Side-chain substitutions in a minibinder against a Rubrivivax antitoxin

The binder covers a largely nonpolar surface where a loop runs between helices of its target, a putative toxin-antitoxin system antitoxin component (TIGR02293 family) from Rubrivivax. All structures and binding effects here are computed, not measured.

Target: MSMMENRVRSEAAASAKSRRAPVRSASSTGDELLSRLLQADPSQEPGLLQRLDALSPLQTVTLVKTGVRAGWVPPLASSLGMSRDRLYATLGLPRATMERRLAKDEPLSAEQSSRVLGIARLIGQVQAMLDESGTPAGFDAGAWVGRWLGEPVPALGGRCPAELMDTAEGQMLVANLLARAQSGAYA

Starting binder, 89 residues: GKEILKKFMKEFGKAAKFFLKKIQNFDKEERKKLEDKYLEDEIDFLKNETEKFIKENFDKLSDEEKEAARKFLHQTISTMKTAFRYVKL

Each mutant carries one substitution in the binder and is compared with the template, the best design so far.

Binder R85, in helix 4, grazes target G184, Y186 and A187. Would you expect R85T to destabilise the complex? No, stability likely stays the same, and the template is kept. Threonine rests against target A185, and binder S78 and T79 gain hydrogen bonds to the target backbone, without apparent net benefit.

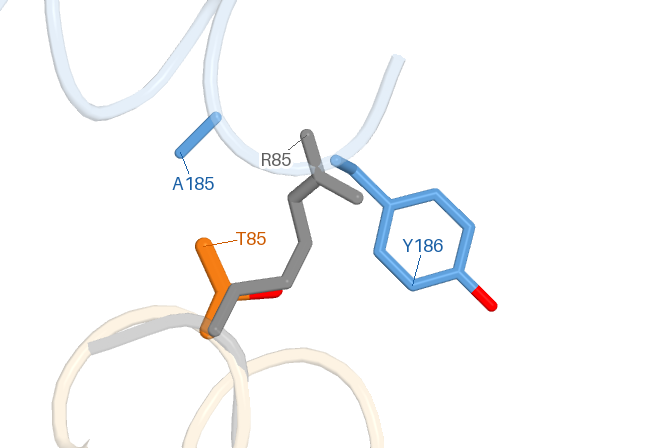
R85T near target A185 and Y186, with the old side chain gray, the new one orange and target residues blue. Throughout, dashed lines are the polar contacts of just the one model drawn; the text follows the consensus of the predictions, so the two can differ.

Binder L89, the last residue, lies against target W144 and A181. What is the predicted effect of L89Y on binding? Negative. Tyrosine keeps both partners and adds target W148, while binder S78 and T79 rearrange their hydrogen bonds. The larger, more polar ring may fit less comfortably despite its reach.

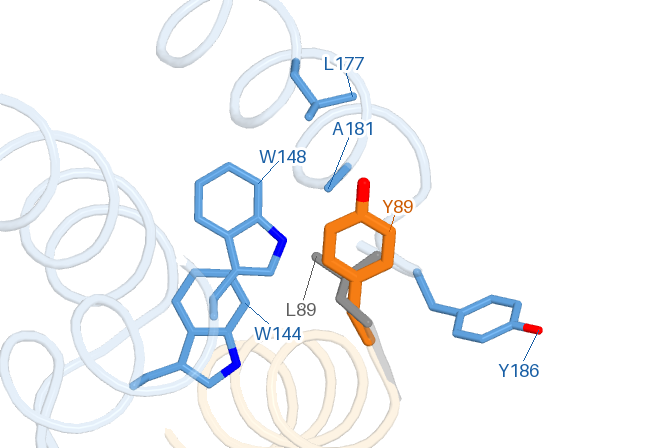
L89Y among target W144, W148 and A181.

Binder Y86, in helix 4, touches target V126, F139, W144 and Q182, hydrogen bonding to Q182 and, through its backbone, to W144. Can you explain what Y86I does to binding? It is predicted to impair it. Isoleucine contacts target M129, L130 and W144, but both hydrogen bonds disappear and the binder shifts. A shorter, branched chain probably cannot replace both ring and hydroxyl.

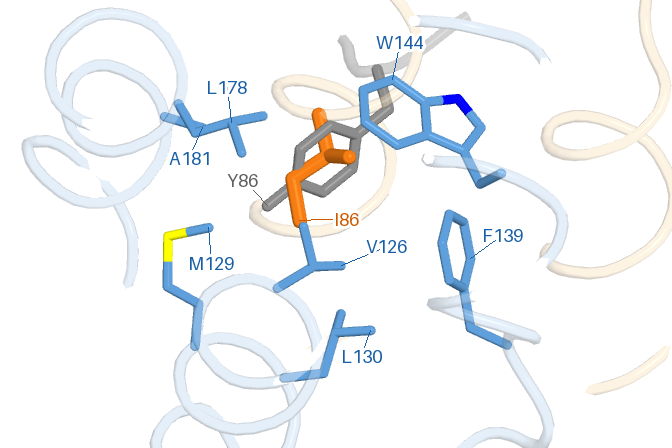
Y86I with target M129, L130, F139 and W144.

Consider L89V, which shortens the binder leucine beside target W144 and A181. Does it raise, lower or preserve binding? It lowers it, by prediction. Valine retains both contacts, but the binder moves and its T79 loses a hydrogen bond to target S133. Leucine's length may let it reach this patch without displacing the helix.

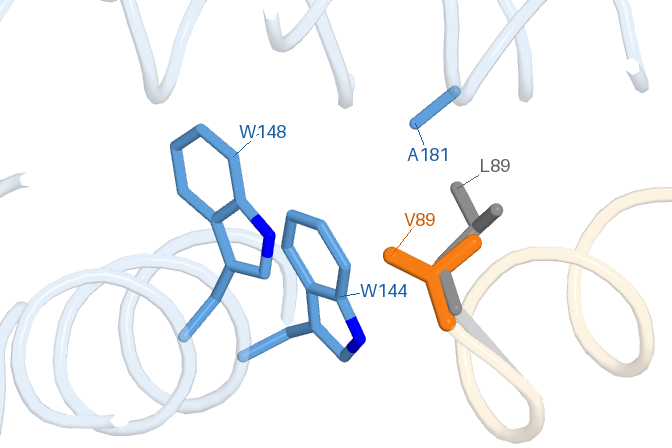
L89V overlaid beside target W144, W148 and A181.

Binder A83, in helix 4, sits against target F139. After A83R, how well does the binder bind? Probably far less well. No reliable bound arrangement emerges, suggesting that a long, charged chain cannot be accommodated against this ring.

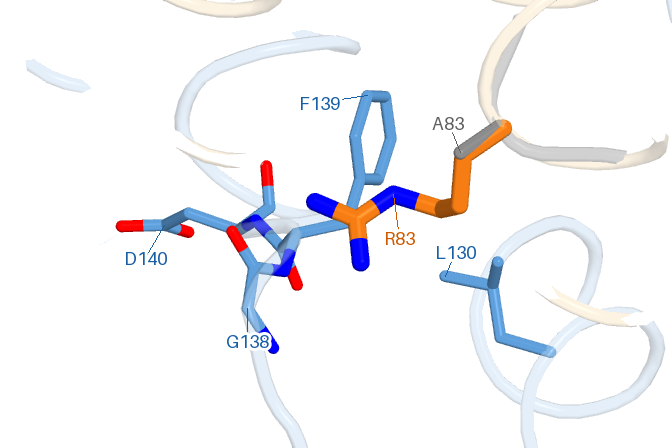
A83R overlaid on the template's pose near target L130, F139 and D140.

Would you expect L89E, replacing the binder leucine against target W144 and A181, to destabilise the complex? Yes, it is likely destabilised severely. The binder cannot be placed with confidence. A carboxylate probably pays heavily for giving up water beside these nonpolar residues.

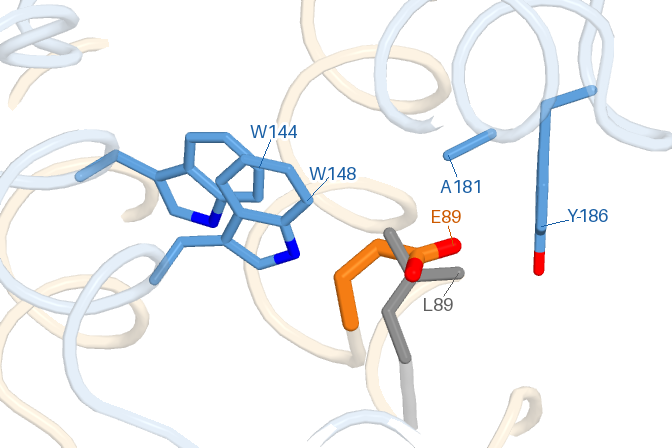
L89E near target W144, W148 and A181.

Binder F72, in helix 4, leans on target P136. What is the predicted effect of F72Y? Neutral, so the template stands. Tyrosine only brushes target T135, which suggests that the proline contact contributes little.

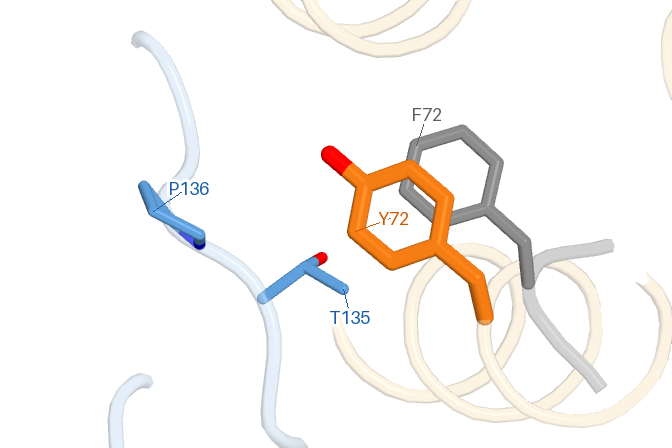
F72Y beside target T135 and P136.

Binder L20, in helix 1, meets target G138. What does L20V do to binding? It is predicted to enhance it, and this mutant becomes the template. Valine contacts target A137 and F139 instead. The shorter chain may let the loop settle closer, offering two nonpolar side chains in place of a glycine.

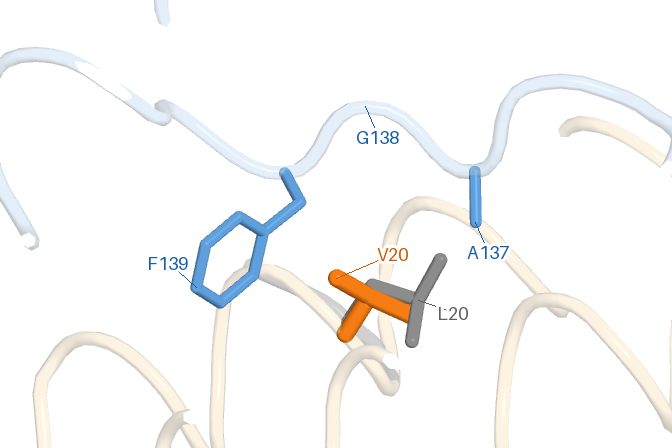
L20V overlaid beside target A137, G138 and F139.

Consider E11F in binder helix 1, where the glutamate has no lasting target contact. Does it raise, lower or preserve binding? It lowers predicted binding sharply. Phenylalanine finds no steady partner either, so the contacts do not explain the loss.

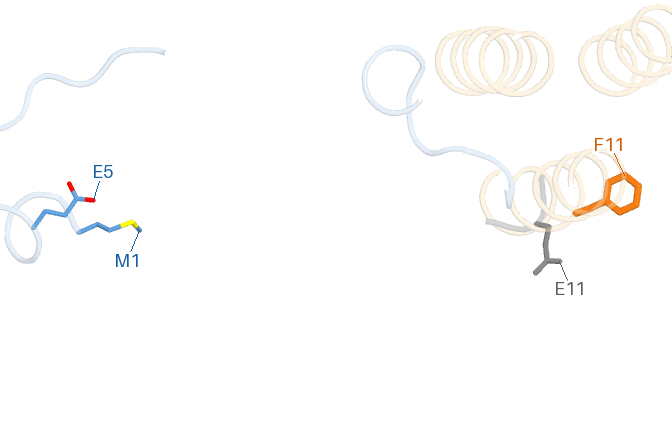
E11F with target M1 and E5.

Binder Q75, in helix 4, lightly touches target S133 and T135. After Q75E, how well does the binder bind? Probably about as well as before, and the glutamine stays. Glutamate just skims S133, so the charge seems tolerable while contact is this loose.

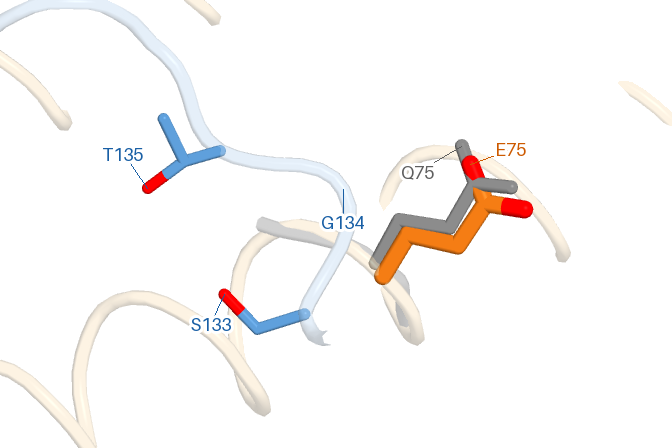
Q75E near target S133, G134 and T135.

Would you expect Q75F, at that same light contact with target S133 and T135, to destabilise the complex? Yes, it is likely destabilised. Phenylalanine hardly reaches target S133 and G134, and binder F72 loses the contact it has with target T135 in this template. The ring may disturb the loop while burying little surface.

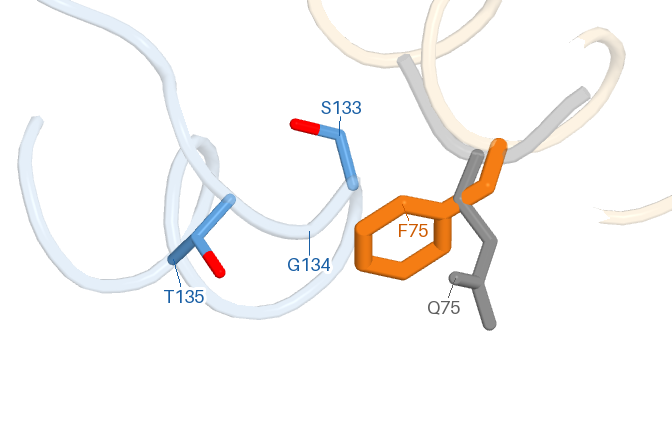
Q75F near target S133, G134 and T135.

Binder E49, in helix 3, has no consistent target partner. What is the predicted effect of E49Q? Neutral, leaving the template unchanged. Glutamine also lacks a partner, and although binder K17 gains contact with target G138, the charge at 49 seems unimportant.

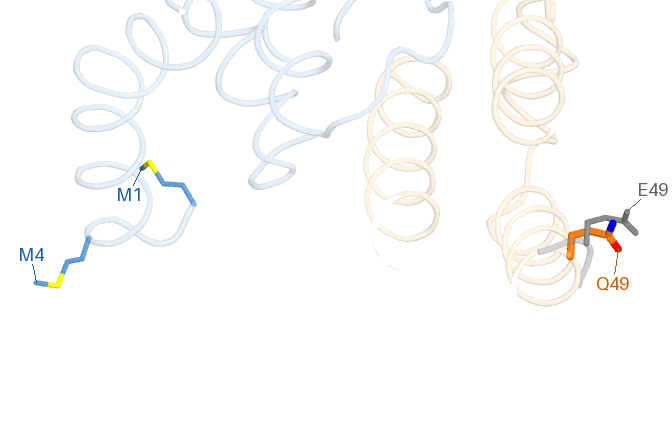
E49Q with target M1 and M4.

Binder T79, in helix 4, touches target A137 and hydrogen bonds to target S133 and the T135 backbone. What does T79Y do to binding? It is predicted to enhance it, making this mutant the template, with L20V retained. Tyrosine lies along target L130, G134 through A137, and F139, and hydrogen bonds to the backbone of G138 and F139. Binder Q75 also gains a backbone-to-backbone hydrogen bond with target T135. The ring probably fills the bend of the loop while its hydroxyl secures the exposed backbone.

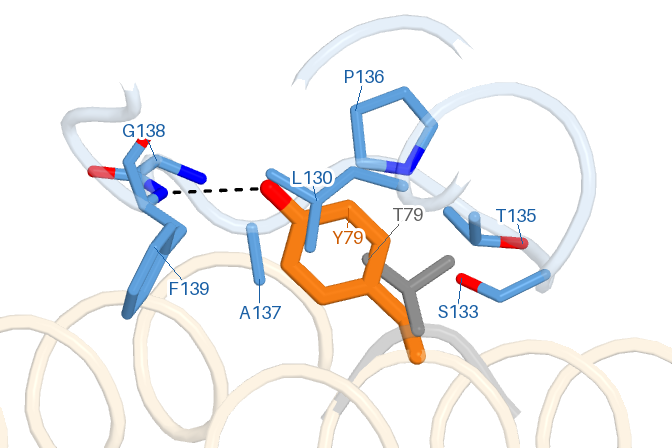
T79Y with target L130, S133 and T135 through F139.

Consider Q75E now that binder Q75 hydrogen bonds to target T135, both backbone to backbone and through a further bond. Does it raise, lower or preserve binding? It lowers predicted binding greatly, leaving no dependable model of the complex. With the loop now engaged, a carboxylate may be too enclosed, and it cannot donate hydrogen bonds as the amide can. A substitution tolerated in one template can be costly in another.

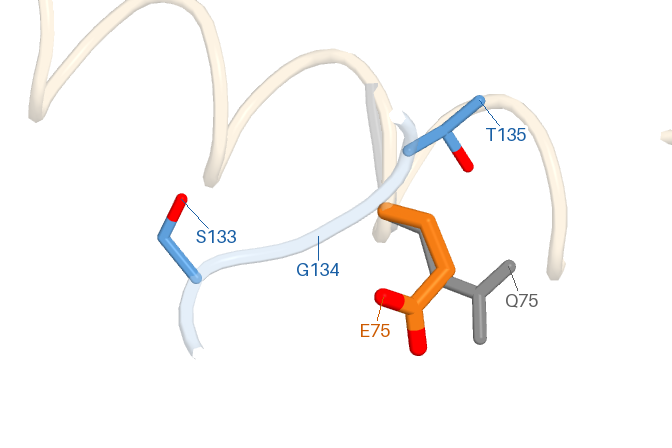
Q75E overlaid on the template's pose near target S133, G134 and T135.

Binder Y86 now touches target M129 and L130 as well as V126, F139, W144 and Q182, with both hydrogen bonds intact. After Y86I, how well does the binder bind? Probably less well. Isoleucine keeps the nonpolar partners but loses Q182 and both bonds. As before, the binder shifts and its R31 no longer rests against target R147, so nonpolar contact alone seems insufficient.

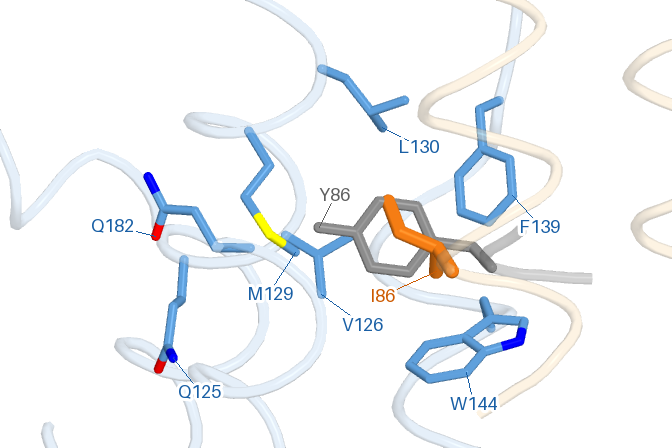
Y86I among target V126, M129, L130, F139, W144 and Q182.

Binder G13, in helix 1, makes no regular target contact. Would you expect G13Y to destabilise the complex? No, stability likely stays the same, and glycine is kept. Tyrosine covers target P136 and A137 and hydrogen bonds to the P136 backbone, yet these additions bring no evident gain.

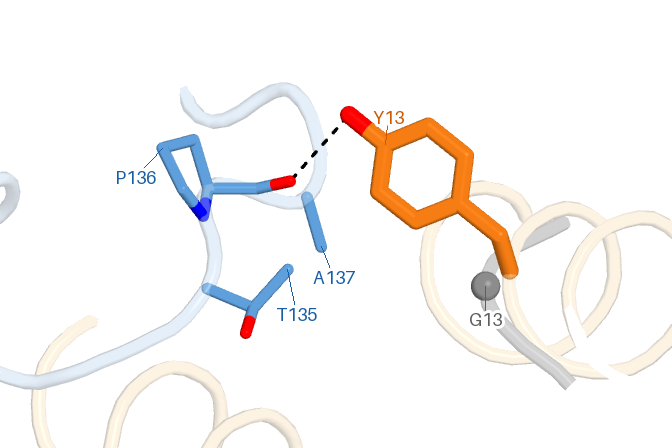
G13Y beside target T135, P136 and A137.

Binder K17, in helix 1, rests on target A137. What is the predicted effect of K17E? Negative, and strongly so. No trustworthy bound structure results. Lysine's long hydrocarbon stem may cover the alanine, whereas glutamate would bring negative charge near the loop's carbonyls.

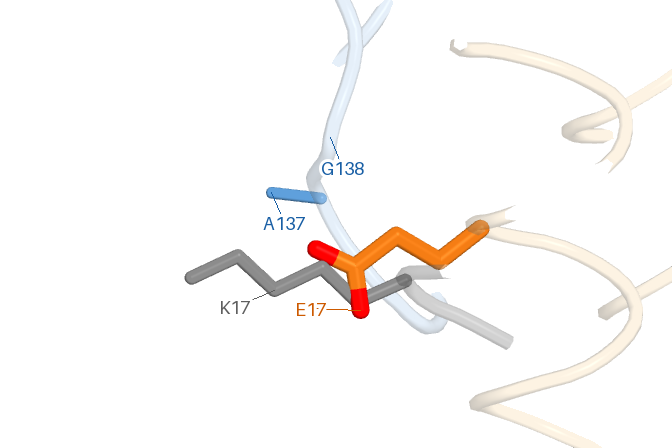
K17E near target A137 and G138.

The best design combines L20V and T79Y. It is predicted to bind far better than the starting binder, with a confidently modelled interface.

Final binder: GKEILKKFMKEFGKAAKFFVKKIQNFDKEERKKLEDKYLEDEIDFLKNETEKFIKENFDKLSDEEKEAARKFLHQTISYMKTAFRYVKL

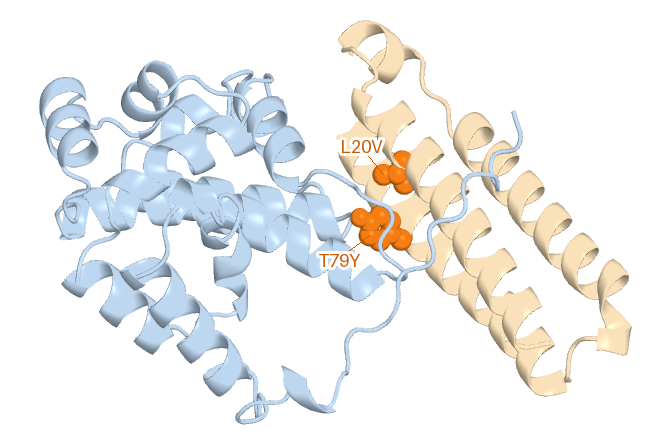
The final complex, with the target pale blue, the binder pale orange and the substituted side chains as orange spheres.

The predictions favor a binder that closely fits the target loop from G134 to F139 and the helical patch around L130 and W144. On the binder, that means tyrosine at 79 for ring contact and backbone hydrogen bonds, compact valine at 20, and small alanine at 83 against target F139. Tyrosine at 86 supplies both nonpolar contact and a hydrogen bond to target Q182, while leucine at 89 suits target W144 and A181 better than the larger, smaller or charged alternatives tried. Binder Q24 hydrogen bonds to the target D140 backbone and binder R31 forms a salt bridge with target E151, though neither is varied here.

The predictions argue against glutamate at binder positions 17 and 89, or at 75 once Y79 is present, and against arginine at 83, isoleucine at 86 and phenylalanine at 11 or 75. They favor side chains matched in size and hydrogen bonding to their site over those that merely add contacts.